# Designing a nanobody against a Planococcaceae protein-tyrosine-phosphatase

The target, a protein-tyrosine-phosphatase from Planococcaceae: MTMSRTTYEPLIDGKVYMGGIDAIEEAYEKENIDQFFDLRGSKDELPHDKSVDASLRDGNEVEDLRDAATRMKEALEEGKTIYFHCNTGRGRTGAMAAALLMELGEVETVEEAMERAKEARDVVSIRPNFEEALQTMYPKK

The starting nanobody, numbered sequentially along the chain: EVQLVESGGGLVQTGDSLRLSCAASGSKRIFLQVAWFRQAPGKQRELVARVAFLGKAVYADFAKVRFTISRDTAKQTVYLQMSSLRPEDTAVYYCAVELGPELYWGQGTQVTVSS

Co-folded model of the target and the binder:
């Protein structure tokens, strides 16, 4: 485990960012983030005035990913710049990145989506339960 | 409410080119994906091409070489440049845009390609 909590990368430069919880203030200042999406499965409080709760819960992965994706798409349709994170920006964050790429039509398969997420943020490491959820949401045709 | 108006269709000959336009109005929101579909008489509506949020274009096999989709987000306009038209391209062409959970359609523009 390195400094992943304190780093962030663009998924879509100028529009969509992802990273660790400790990179929020830097991203806010440098990228003009309009809305943060907190993906942590549980939390005592939100880390920023512009944060919203978008928990990706174990055992509810498909529903939670769909809800978060819908809200992020709405933010993008309004012209907002967004940032999503968990603690380290690796697991839940990577799964969310893959789901959003599928929802925006940028990739054709979950495998491609996960590859693109890892290319954007090298520390991405999507857990098996979230990978299974992605395959359920976006089955091969 | 979002309204889409297609234009640029018409009667042309085999080998001709046409440029279709689709003007969107009624919303200040950014469309995440935009597309052209077509429907020939007696057939199902089929995708011609779509443009993803970042500008990635995806084409049906019949369109890959001959058609080009593009968008101008500032003008809220979607284009389809069609070249080397054939009689089998005869159809009503519809634009579509994604906004929220909804897909919005234009009224369509007729393209007729004669021998």
């Amino acid at each position: 485990m390195t400094m992943s909590r304190t780093t962030y990368e663009p998924l879509i430069d100028g529009k969509v960012y992802m990273g660790g919880i400790d990179a929020i203030e830097e991203a806010y200042e440098k990228e003009n983030i309009d809305q943060f999406f907190d993906l942590r499965g549980s939390k005592d409080e939100l880390p920023h005035d512009k944060s919203v709760d978008a928990s990706l819960r174990d055992g509810n992965e498909v529903e939670d990913l769909r809800d978060a994706a819908t809200r992020m798409k709405e933010a993008l349709e309004e012209g907002k710049t967004i940032y999503f994170h968990c603690n380290t920006g690796r697991g839940r964050t990577g799964a969310m990145a893959a789901a959003l790429l599928m929802e925006l039509g940028e990739v054709e398969t979950v495998e491609e989506a996960m590859e693109r997420a890892k290319e954007a943020r090298d520390v991405v490491s999507i857990r098996p339960n979230f990978e299974e959820a992605l395959q359920t949401m976006y089955p091969k045709k | 409410e979002v309204q889409l108006v297609e234009s640029g269709g018409g009667l042309v000959q085999t080998g001709d080119s046409l440029r279709l336009s689709c003007a969107a109005s009624g919303s200040k929101r950014i469309f995440l994906q935009v597309a052209w579909f077509r429907q020939a008489p007696g057939k199902q509506r089929e995708l011609v091409a779509r443009v993803a949020f970042l500008g990635k274009a995806v084409y049906a096999d019949f369109a890959k070489v001959r058609f080009t989709i593009s968008r101008d987000t500032a003008k809220q306009t979607v284009y389809l440049q069609m070249s080397s038209l054939r009689p089998e391209d005869t159809a009503v062409y519809y634009c579509a845009v994604e906004l929220g959970p909804e897909l919005y359609w234009g009224q369509g523009t007729q393209v007729t390609v004669s021998s």

All structures and binding outcomes here are computational predictions, not laboratory measurements.

## Trial 1: Q33P

Gln33, in the binder's CDR1, hydrogen-bonded to the backbone of the target's Glu103 and rested against Leu104. Built from the starting design, Q33P was predicted to be the weaker binder and was dropped. Proline kept the Leu104 contact but lost the hydrogen bond, and the binder's Ile30 let go of the target's Glu77. The rigid ring may have disturbed the loop.

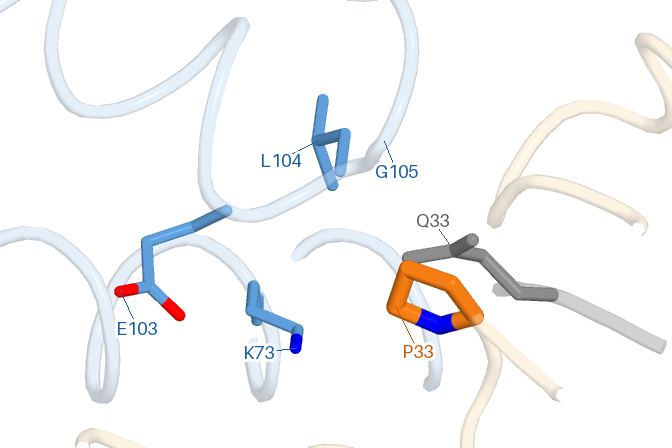
Q33P near the target's Lys73, Glu103, Leu104 and Gly105, with the old side chain gray, the new one orange and target residues blue. Only one of the repeated predictions is pictured each time, with dashes for its possible hydrogen bonds; the description keeps to bonds found in a majority of the models.

## Trial 2: L54W

In CDR2, Leu54 lay against the target's Ile12 and Glu106, hydrogen-bonding to the latter through its backbone. With L54W, the binder was expected to bind about as strongly, so leucine stayed. Tryptophan touched both residues, still bonded to Glu106 and reached Leu104. The binder's Leu32 and Gln33 stopped packing against Leu104, perhaps cancelling any gain.

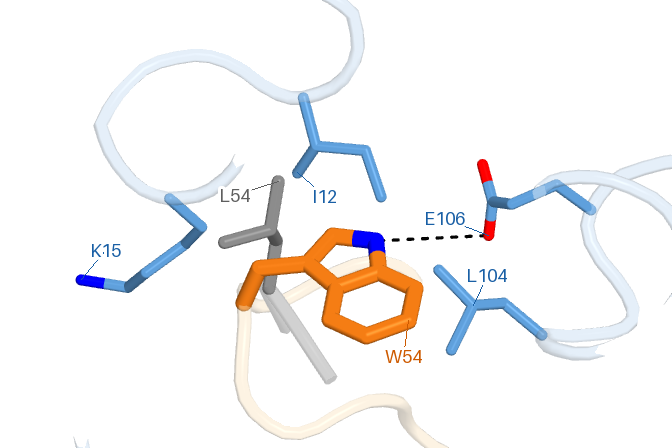
L54W beside the target's Ile12, Lys15, Leu104 and Glu106, with the old binder overlaid on the new pose.

## Trial 3: V58F

Val58 in CDR2 only grazed the target's Glu108. V58F appeared beneficial to predicted binding and became the best design so far. The larger ring packed against Glu108, probably covering surface that valine could hardly reach. The gain came even though the binder's Lys56 loosened from the target's Glu106 and Glu112.

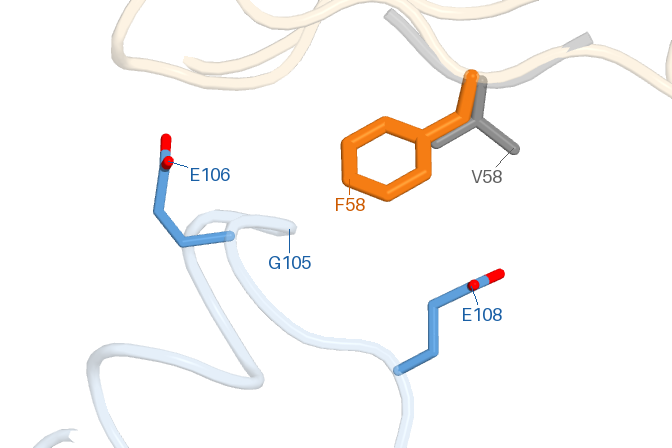
V58F with the target's Gly105, Glu106 and Glu108.

## Trial 4: G100R

Gly100 in CDR3 made a backbone hydrogen bond to the target's Glu77. Versus the best design so far, G100R was predicted to be the stronger binder, and it was kept. The pose shifted: arginine lay against the target's Glu103 and Tyr138, while the binder's Phe31 picked up Glu77. A long, positive side chain plausibly suited this acidic surface, although no salt bridge appeared.

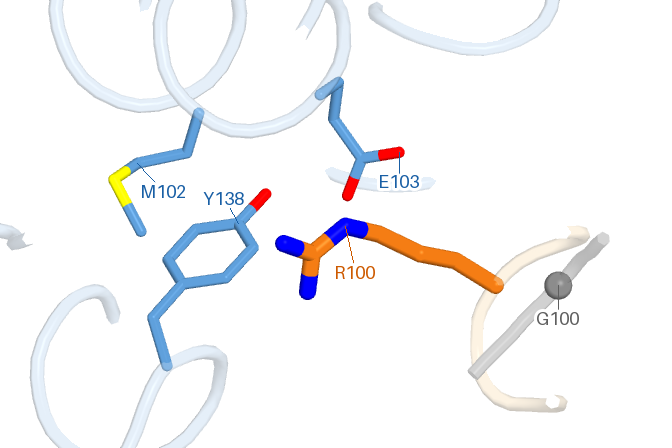
G100R near the target's Met102, Glu103 and Tyr138, with the old binder overlaid on the new pose.

## Trial 5: K56R

Lys56 in CDR2 now just brushed the target's Glu106. With K56R, computed affinity fell far below that of the best design so far, so lysine stayed. The pose moved, and arginine bonded to the Glu106 backbone and formed a salt bridge with Glu112. It also approached the target's positive Arg116, but that repulsion seemed an incomplete explanation for so large a loss.

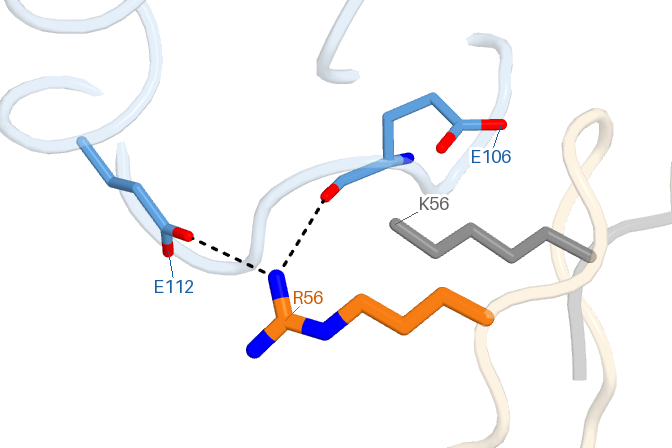
K56R with the target's Glu106 and Glu112.

## Trial 6: Q33M

By this point, the binder's Gln33 only skimmed the target's Lys73, Glu103, Leu104 and Gly105. Built from the best design so far, Q33M was predicted to be a much weaker binder and was discarded. Methionine found no lasting contact, and the pose shifted. Like proline, it lacked glutamine's polar amide, which may have mattered more than those faint contacts suggested.

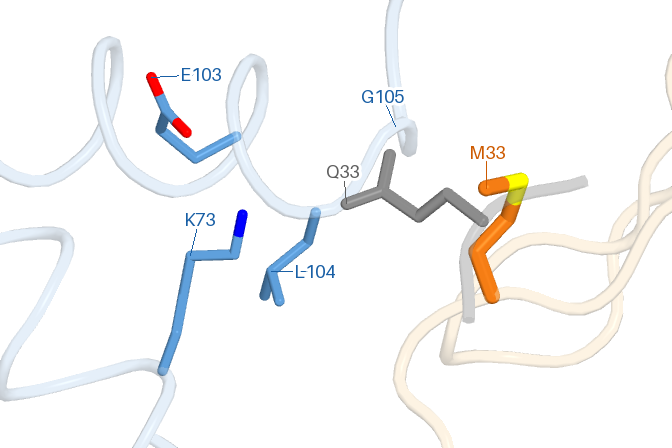
Q33M near the target's Lys73, Glu103, Leu104 and Gly105.

## Trial 7: R29V and F53W

Arg29 in CDR1 touched the target's Lys73 and formed a salt bridge with Glu77. Phe53 in CDR2 nestled against Lys73, Leu76, Glu77 and Leu104, sharing a backbone hydrogen bond with Leu104. Given both R29V and F53W, the binder was expected to bind far less strongly, and neither was kept. Valine lost steady contact with the target, while tryptophan retained only Lys73 and Leu104. The missing charge, a poorer ring fit or both could have been responsible.

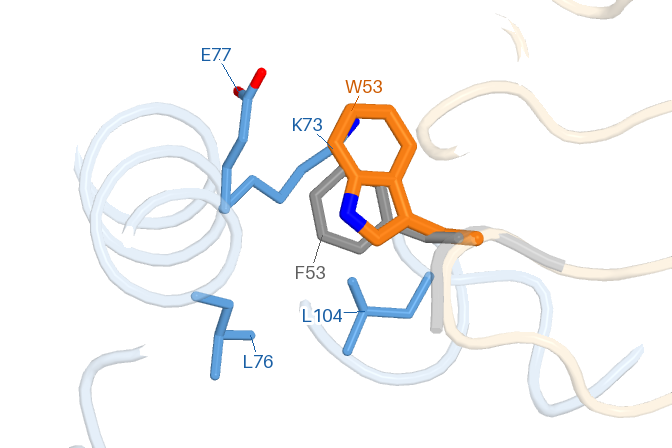
F53W with the target's Lys73, Leu76, Glu77 and Leu104.

## Trial 8: F53Q

This change replaced the binder's Phe53 alone, the ring lying against the target's Leu76 and Leu104. F53Q appeared highly detrimental to predicted binding and was dropped. In a shifted pose, glutamine touched the target's Lys15 and made a backbone hydrogen bond to Glu106, leaving both leucines behind. A polar side chain was probably a poor substitute on this hydrophobic patch.

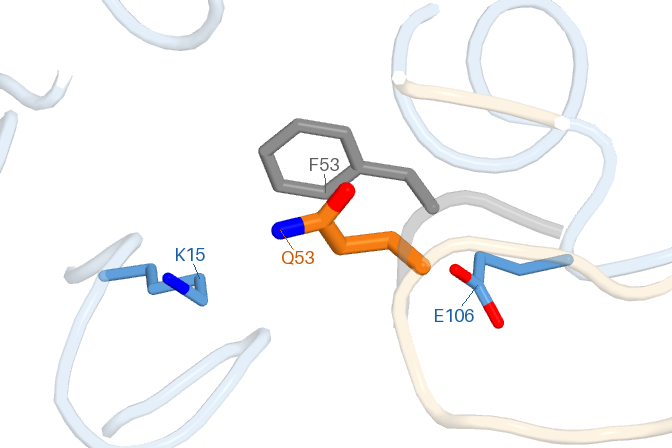
F53Q beside the target's Lys15 and Glu106, with the old binder overlaid on the new pose.

## Trial 9: F31Y

Phe31 in CDR1 leaned on the target's Glu77 and hydrogen-bonded to it through the backbone. Versus the best design so far, F31Y was modelled as an equally good binder, so phenylalanine remained. Tyrosine preserved both contacts, and its extra hydroxyl apparently found no partner on the target.

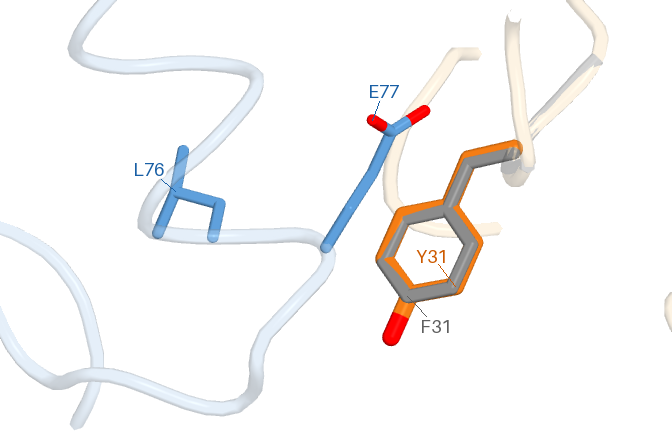
F31Y with the target's Leu76 and Glu77.

## Trial 10: R100L

The binder's Arg100 rested on the target's Glu103 and Tyr138. With R100L, predicted affinity decreased relative to the best design so far, and arginine was retained. The pose shifted, placing leucine against the target's Thr70, Lys73, Glu74 and Glu77, with a backbone hydrogen bond to Glu77. Since arginine had outdone both glycine and leucine, its charge probably mattered more than bulk alone.

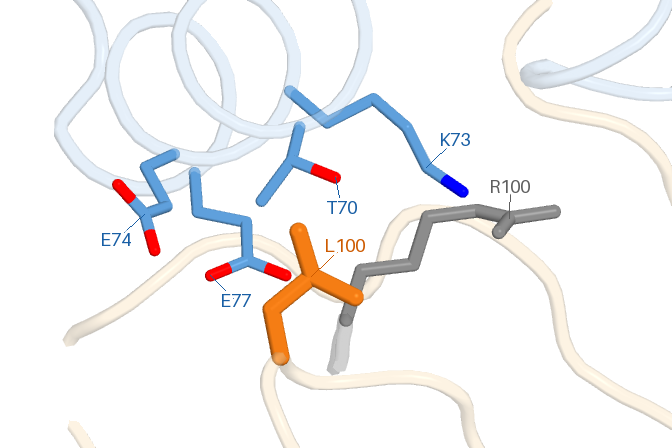
R100L near the target's Thr70, Lys73, Glu74 and Glu77, with the old binder overlaid on the new pose.

## Trial 11: L54S and P101S

The binder's Leu54 now packed against the target's Ile12 and Lys15, while Pro101 in CDR3 had no consistent contact. The variant with L54S and P101S was predicted to be the stronger binder and became the best design so far. In a new pose, Ser54 hydrogen-bonded to the target's Glu106 through backbone and side chain, and Ser101 bonded to Lys73. The binder's Arg29 also gained a salt bridge with Glu78. Small hydroxyl groups plausibly suited these charged partners, but neither change could be credited alone.

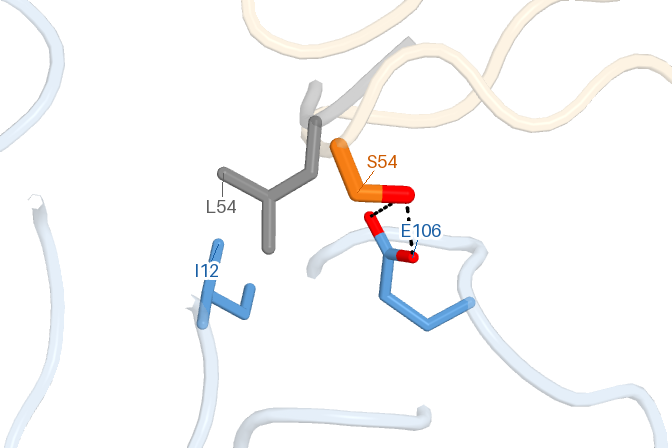
L54S beside the target's Ile12 and Glu106, with the old binder overlaid on the new pose.

## Trial 12: R29H and A52L

The binder's Arg29 formed salt bridges with the target's Glu77 and Glu78, and Ala52 in CDR2 sat against Gly105 and Glu106. With R29H and A52L, binding was expected to be far weaker, so both were discarded. Each new residue touched the same neighbors, but the salt bridges vanished, and the binder's Arg50 lost the target's Gly105 and Glu108. Histidine's mostly neutral ring, crowding by leucine or both may have been to blame.

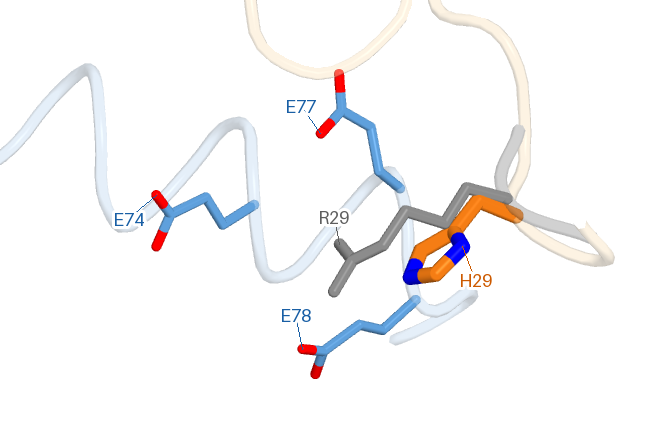
R29H with the target's Glu74, Glu77 and Glu78.

## Trial 13: K56W

The binder's Lys56 now sat near the target's similarly charged Arg116. K56W appeared inconsequential for predicted binding and was not carried forward. Tryptophan removed the like-charge pairing but made no stable contact, suggesting that the repulsion had cost little.

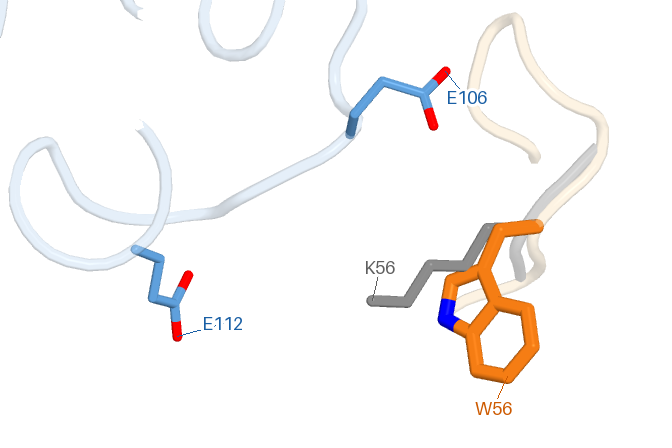
K56W near the target's Glu106 and Glu112.

## Trial 14: R50L

Arg50 in CDR2 hydrogen-bonded to the backbone of the target's Gly105 and formed a salt bridge with Glu108. Versus the best design so far, R50L was predicted to be the weaker binder, so arginine stayed. Leucine scarcely reached Gly105 and could replace neither interaction, which likely outweighed the contacts the binder's Gln33 gained nearby.

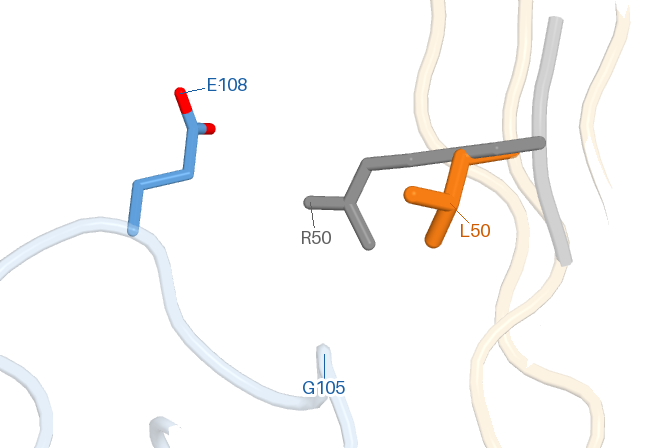
R50L with the target's Gly105 and Glu108.

## Trial 15: S54P

The binder's Ser54 held the target's Glu106 with backbone and side-chain hydrogen bonds. With S54P, computed affinity dropped steeply relative to the best design so far, and serine was kept. The variant had no reliably predicted pose, so its contacts were unknown. Unlike leucine, tryptophan and serine, proline lacks a backbone NH, and it may also have bent the loop.

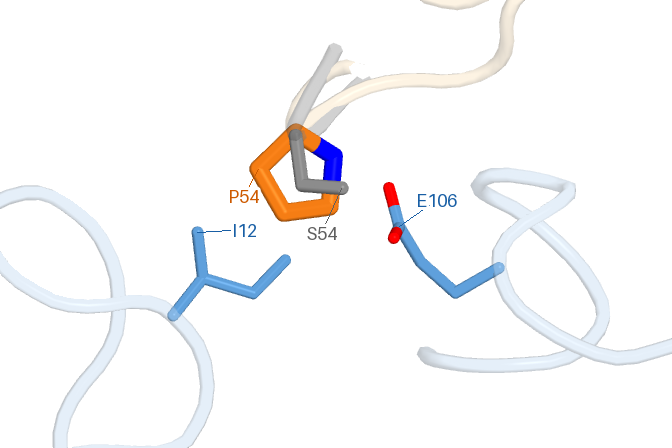
S54P near the target's Ile12 and Glu106, with the variant overlaid on the earlier design's pose.

## What this target wants from a binder

The best design overall came from trial 11 and combined L54S, V58F, G100R and P101S. It was predicted to bind far better than the start, with a confidently modelled interface.

Its sequence: EVQLVESGGGLVQTGDSLRLSCAASGSKRIFLQVAWFRQAPGKQRELVARVAFSGKAFYADFAKVRFTISRDTAKQTVYLQMSSLRPEDTAVYYCAVELRSELYWGQGTQVTVSS

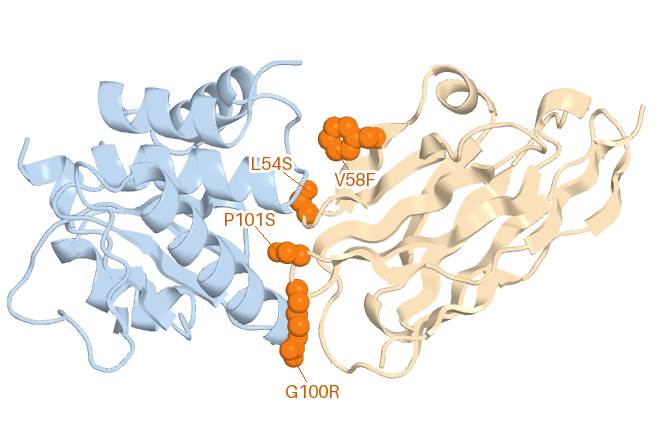
The whole final complex, with the target pale blue, the binder pale orange and side chains that differ from the start as orange spheres.

The predictions favored a hydrophobic core, with the binder's Leu32 and Phe53 covering the target's Leu76 and Leu104. Around it, they favored arginines facing an acidic surface: Arg29 at Glu77 and Glu78, Arg50 at Glu108, and Arg100, although its final contact was only a backbone bond to Glu77. The binder's Ile30 and Leu99 also held Glu77, while Glu98 paired with the target's Lys73. Other favored features were an aromatic ring at binder position 58, glutamine at 33 and, as a pair, serines at 54 and 101.

The predictions argued against proline at binder positions 33 or 54, methionine at 33, glutamine at 53, leucine at 50 or 100, and arginine at 56. Both double changes that removed Arg29 also fared poorly. Tryptophan at 54 or 56 and tyrosine at 31 were tolerated but brought no predicted gain.